Q: The target is a DUF3310 domain-containing protein from Pseudomonadales: MVNHPPHYTGHPSGVECIEVAEHLPFCLGNAFEYLYLRDAKGNPLENIEKAIWYVNRHQETYPDKPALPEEAREALGMIVVHEPHPFGAAMLLIAGPQQCGSYDACMEMLKAEAERLRSGAAPRQAA

The starting binder is: MSKKKKEEFAKELVKLAADLIESAVDDANELPKKTKDPKEKKKIYKGAFKLLYDLVALFALAVELKKKE

A model of the two together, with the target as the first chain:
Amino acid sequence: MVNHPPHYTGHPSGVECIEVAEHLPFCLGNAFEYLYLRDAKGNPLENIEKAIWYVNRHQETYPDKPALPEEAREALGMIVVHEPHPFGAAMLLIAGPQQCGSYDACMEMLKAEAERLRSGAAPRQAA
Amino acid sequence: MSKKKKEEFAKELVKLAADLIESAVDDANELPKKTKDPKEKKKIYKGAFKLLYDLVALFALAVELKKKE
């Protein structure tokens, strides 16, 4: 788990990352955490690229995931409604119910955002 | 439907779904501010999550339509 920098005021949802991530398989939990804390430590581009790596790894090895318990689904909902696109959608595809084999969709969105940042665009932050 | 027309339709669908997701997030941020009742806030967040869930499912389907295998 990444420590918060001094300027980080916590996620706008008031919900901690662990409320969702602890219920996910290892690689998806890491991907979710890198996105959740993308502005907290390191740089956003590197953190997004690590999330992509973990989503791809999960897809390649054990693509199934268990359904979240009700409390974790509620926590996920609170987190994602405070996230700008594409991060809310990506988090939902990582942690939400399995739909349409959507790891490809998750990675496509995150790769497009990574390219946007490489071109000098400002990072998108939770609000 | 021709191959080119299918590709163009899939591209437009991805764009529409992404625009709808962005709008839903904006509403999820603004609508709870219009009430002080905790029960009403919870209903708004729950509705916002359900909508986002459906829009993300639509987006994932649109990406699959665009994808060539």

A: Every structure and binding effect discussed here is computed by a prediction model, not measured in a laboratory.

Q: What does P32L, in the binder's first helix, do?

A: The mutant is predicted to bind much better and becomes the working design. Proline has no stable target contact, while leucine brushes target V81 and H82. Elsewhere, binder I21 gains target A89, and binder F49 gains target L76. Leucine's own contact is light, so the benefit may come from removing a helix-disrupting proline.

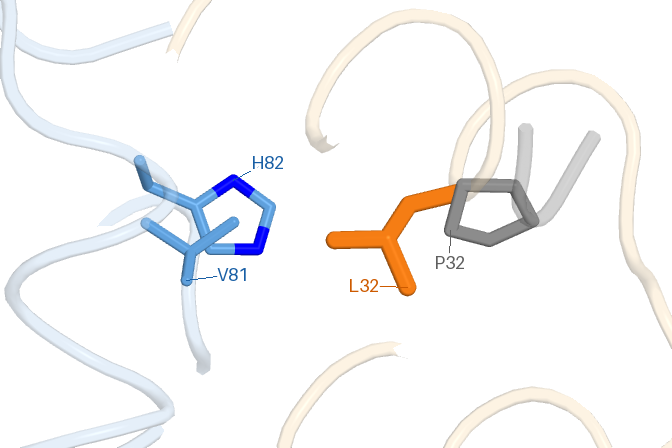
P32L beside target V81 and H82, with the old side chain gray, the new one orange and the target blue. The close-ups each come from a single predicted structure, whose polar contacts are dashed; some don't hold up in repeat predictions, and the text doesn't count them.

Q: What about E22R, L32V, F49Y and K67L together?

A: The predicted effect is strongly negative. No reliable binding pose emerges, so the cause is unclear. The mutations alter binder F49, which rests on target L76, G77 and L92, and remove the lysine that pairs with target D104.

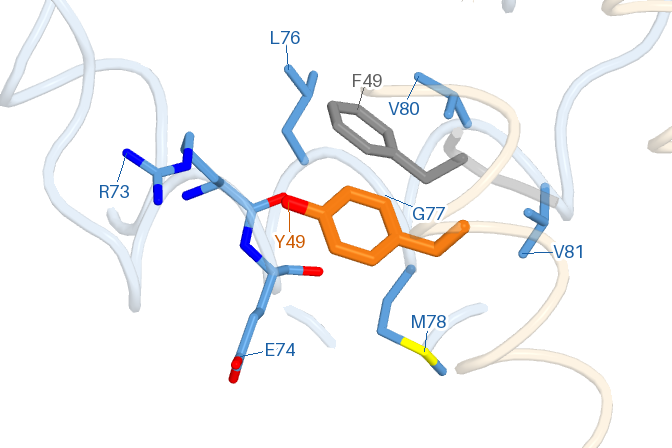
F49Y with target R73, E74, L76, G77, M78, V80 and V81.

Q: How does A18N fare with Y45W and Y53V, both in the second helix?

A: This mutant is predicted to bind better, and all three mutations carry forward. Asparagine hydrogen-bonds to target H85, which alanine only grazes. Tryptophan trades tyrosine's bond to target H82 for contact with E74 and G77. Valine keeps target P97 and adds L92, Q99 and C100. Any of these could contribute.

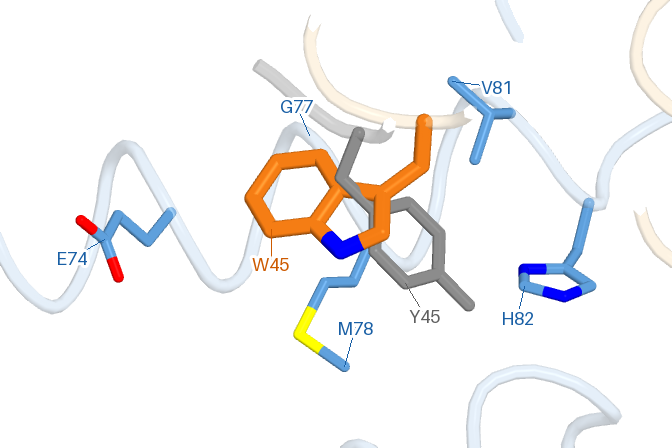
Y45W among target E74, G77, M78, V81 and H82.

Q: And A10I, K11L, W45Y and V53N?

A: The predicted effect is positive, making this the working design. The restored tyrosine regains its bond to target H82, while asparagine keeps only target P97. Binder F49 gains target R73 and L76, and binder N29 bonds to the backbone of target A127. Positions 10 and 11 make no lasting target contact, so any benefit there is probably indirect.

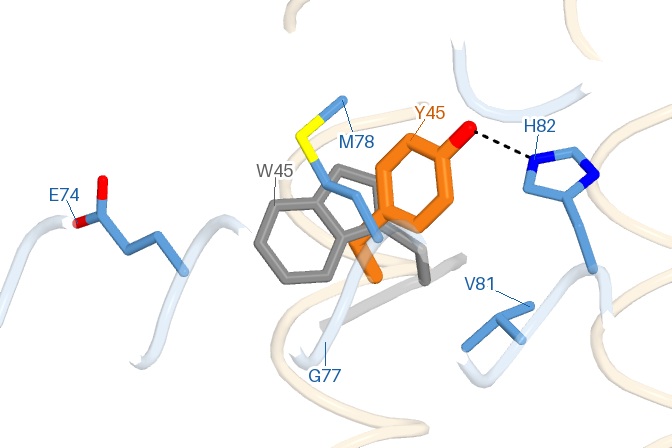
W45Y among target E74, G77, M78, V81 and H82.

Q: What happens with F59Y, in the second helix?

A: Predicted binding is essentially unchanged, so phenylalanine stays. Both rings lie against target A105 and M109. The hydroxyl adds a hydrogen bond to target E108, which may only replace bonds to water.

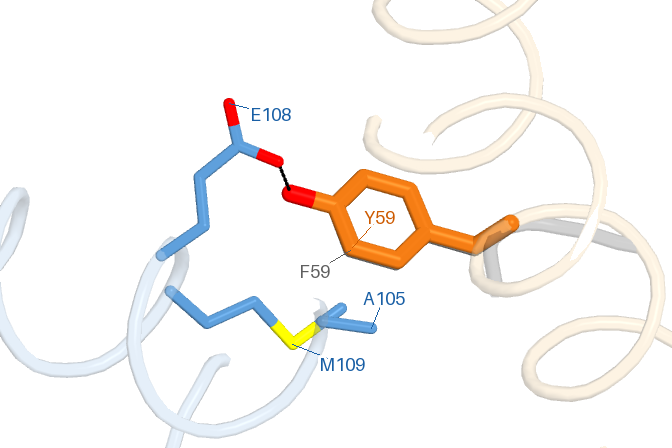
F59Y beside target A105, E108 and M109.

Q: What about N29L, L52M, E64K and K67Y?

A: The mutant is predicted to bind worse and is set aside. Methionine packs more closely, against target V80, G88 and L92, and E64K removes a negative charge near target D104. However, leucine loses asparagine's bonds to the backbone of target V81 and A127, and tyrosine loses the D104 salt bridge. Those losses may outweigh the gains.

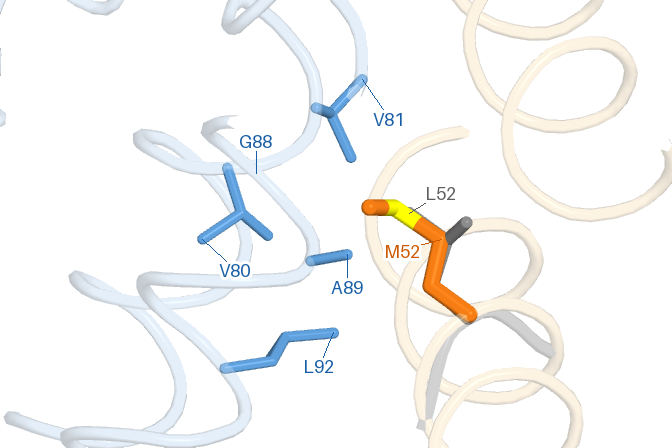
L52M with target V80, V81, G88, A89 and L92.

Q: Does E22Q, in the first helix, change anything?

A: Its predicted effect is neutral, and it is not kept. Glutamine leans on target H85 as glutamate does, suggesting the charge is dispensable. Binder N29 loses its bond to target A127 without evident cost.

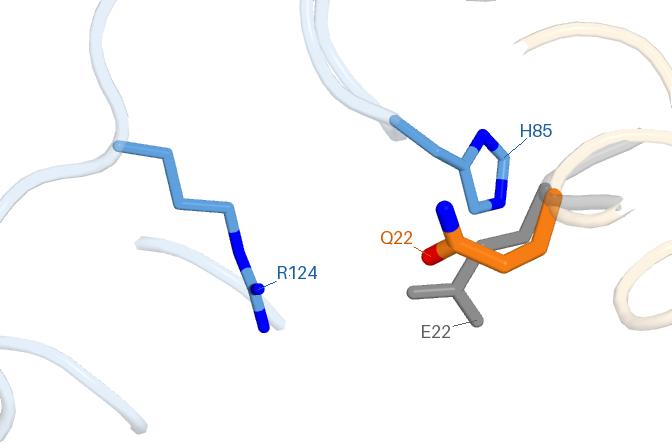
E22Q with target H85 and R124.

Q: How about V14N, A57Q, E64Q and K67N?

A: The predicted effect is negative, so the working design stands. Position 14 still skims target E108, position 57 shifts from target Q98 to Q99, and position 64 keeps target C100 but loses G101. Short, neutral N67 cannot form lysine's salt bridge with target D104, a plausible cause.

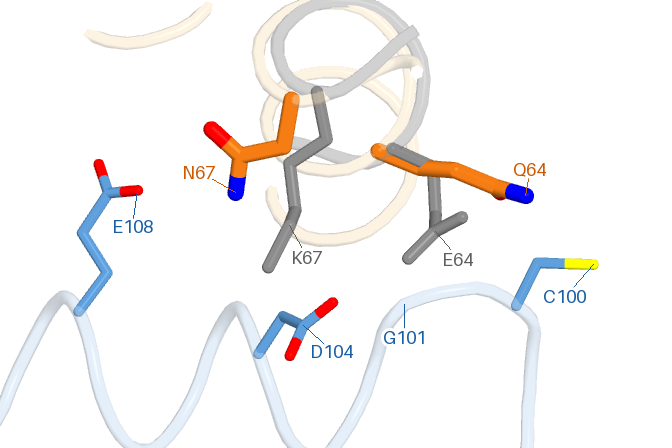
E64Q and K67N near target C100, G101, D104 and E108.

Q: What do Y45F, F49H and N53Y do along the second helix?

A: Together they are predicted to bind far worse. Phenylalanine keeps tyrosine's packing but cannot hydrogen-bond to target H82. Histidine retains target G77 while losing R73, L76 and L92, perhaps being too small and polar for this patch. Position 53 touches target P97 either way, and binder N29 loses its bonds to the target backbone.

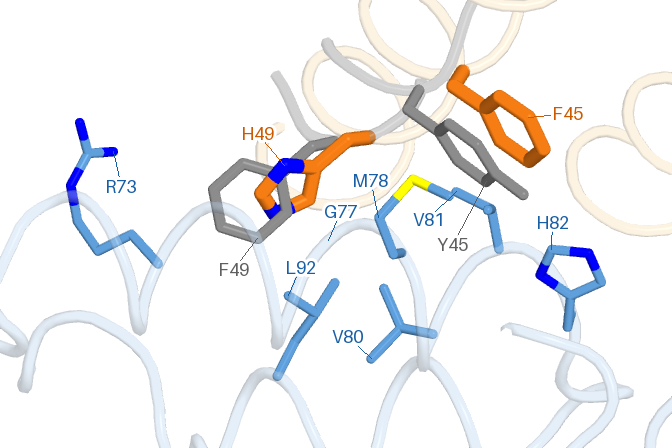
F49H and Y45F with target R73, G77, M78, V80, V81, H82 and L92.

Q: And L52Y alone, in the same helix?

A: The predicted effect is sharply negative. Leucine lightly touches target V80, V81 and L92, whereas tyrosine presses on V80 and L92. The contacts do not explain so large a drop, though the space may be too tight for a rigid ring with a hydroxyl.

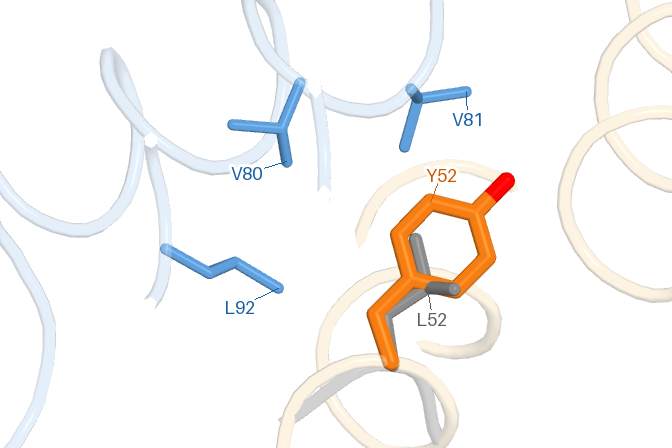
L52Y beside target V80, V81 and L92.

Q: What comes of L32M?

A: It is predicted to bind about as well, and leucine stays. Methionine keeps target V81 and adds H82, while binder Y45 loses its hold on H82. The changes may offset each other, and either hydrophobic side chain seems acceptable.

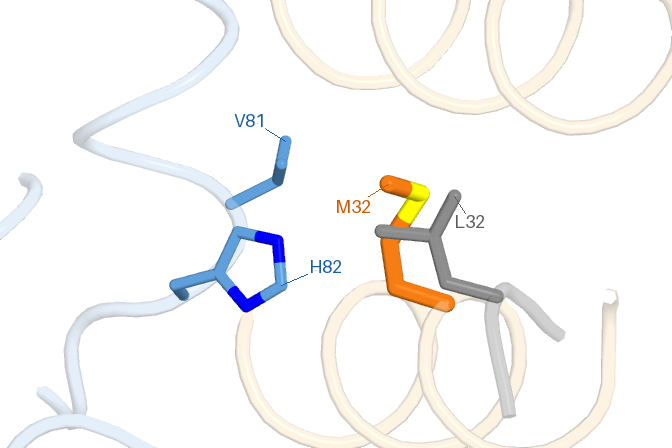
L32M beside target V81 and H82.

Q: What about I21K, V25R, V56R and A60H, spanning both helices?

A: This mutant is predicted to bind much worse, with no trustworthy pose. Binder V56 normally nestles against target A89, L92 and L93, where a long, charged arginine would probably fit poorly. I21 and V25 also become charged and A60 grows bulkier, so no single cause stands out.

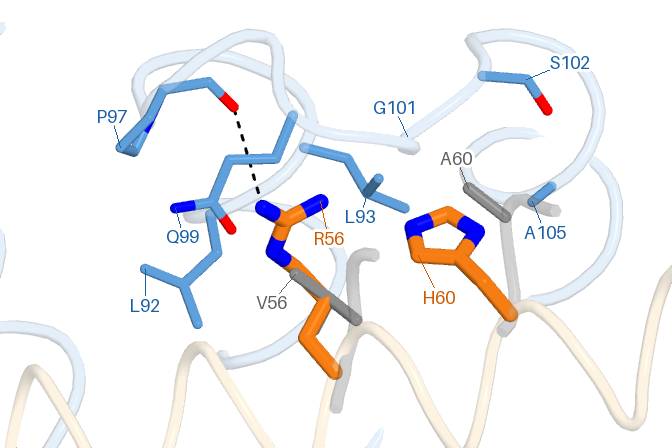
V56R and A60H with target L92, L93, P97, Q99, G101, S102 and A105.

Q: How do N18V, K66I and K67I fare?

A: Their predicted effect is negative, and they are dropped. Valine still touches target H85 but cannot hydrogen-bond to it. The isoleucines, near the binder's C-terminus, lose the salt bridges to target E108 and D104. Hydrophobic groups seem poor substitutes for these polar partners.

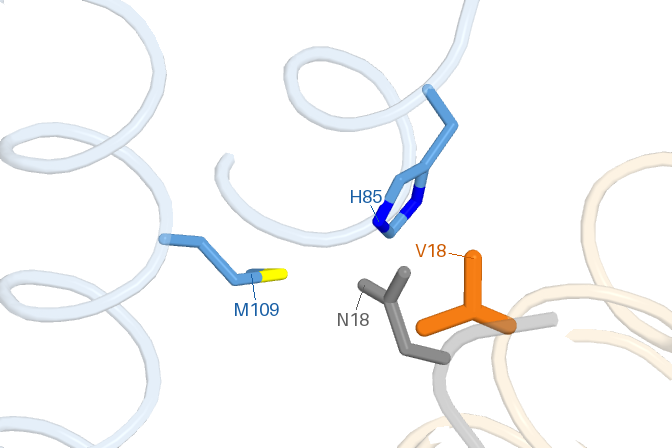
N18V with target H85 and M109.

Q: And E22K, N29S, Y45F and K66L?

A: The mutant is predicted to bind far worse. Its placement is too uncertain to read new contacts. It reverses a charge beside target H85, shortens the side chain that bonds to the target backbone, and removes the groups pairing with target H82 and E108.

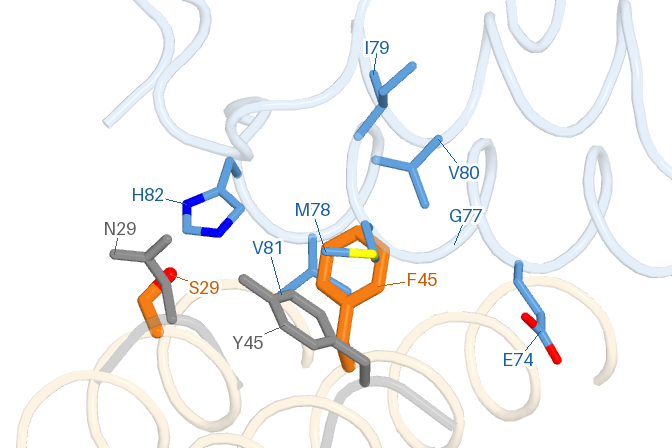
Y45F and N29S, laid onto the earlier design's pose, with target E74, G77, M78, I79, V80, V81 and H82.

Q: What happens with I21W, F49L and L65A?

A: The predicted effect is strongly negative. Tryptophan extends from target H85 to G88, A89 and L92, but binder E22 loses H85. Leucine at 49 keeps target G77 and L92 while giving up R73 and L76. Position 65 has no stable target contact either way. Crowding at 21 or thinner coverage at 49 could be responsible.

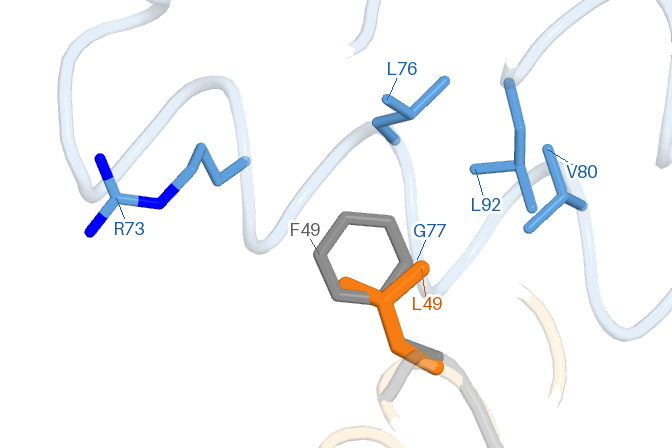
F49L with target R73, L76, G77, V80 and L92.

Q: What about Y45Q, F49M and L52Q?

A: This mutant is predicted to bind worse and is not adopted. Q45 only grazes target V81, losing M78 and H82. Methionine trades target R73 and L76 for V80 and V81. Q52 bonds to the backbone of target A89, which apparently does not make up for the other changes, including the loss of both aromatic rings.

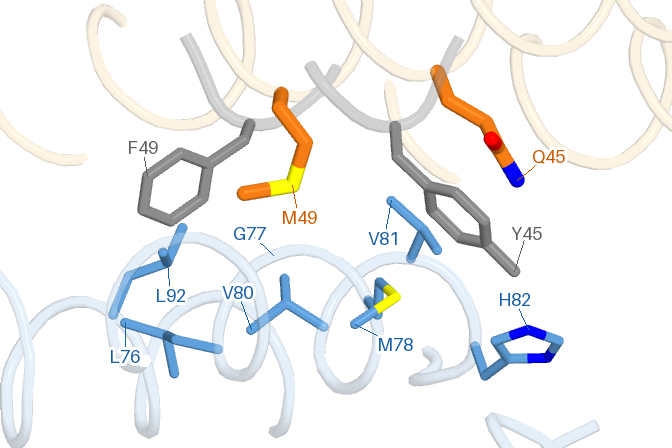
F49M and Y45Q with target L76, G77, M78, V80, V81, H82 and L92.

Q: Which design is best overall?

A: The working design carrying A10I, K11L, A18N, P32L and Y53N. It is predicted to bind far better than the start, with a confidently modelled interface. Its sequence is: MSKKKKEEFILELVKLANDLIESAVDDANELLKKTKDPKEKKKIYKGAFKLLNDLVALFALAVELKKKE

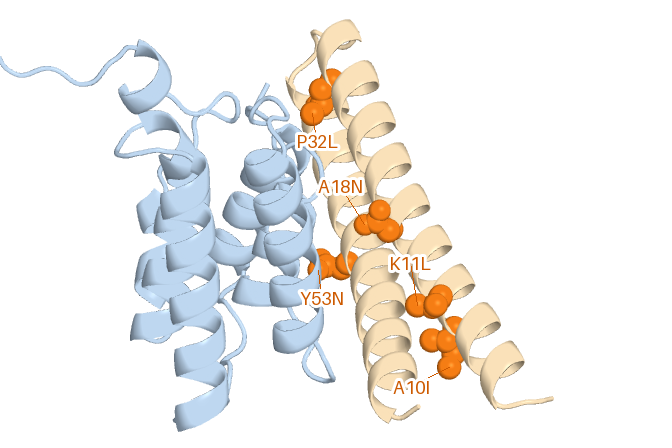
The final complex, with the target pale blue, the binder pale orange and side chains that differ from the start as orange spheres.

Q: What does this target want from a binder?

A: The predictions favor a hydrophobic core on the binder's second helix: Y45 on target M78, V81 and H82, F49 on L76, G77 and L92, compact V56 on A89, L92 and L93, and phenylalanine or tyrosine at 59 on A105 and M109. On the first helix, they favor leucine or methionine over proline at 32, with I21 against target H85.

Around that core, they favor polar partners: binder N18 for target H85, N29 for the target backbone, and K66 and K67 for the acidic E108 and D104.

The clearest thing to avoid is tyrosine at 52. Replacing F49, removing K66 or K67, and putting charges at 21, 25 and 56 also accompany worse predicted binding, though always alongside other mutations, so their individual costs remain uncertain.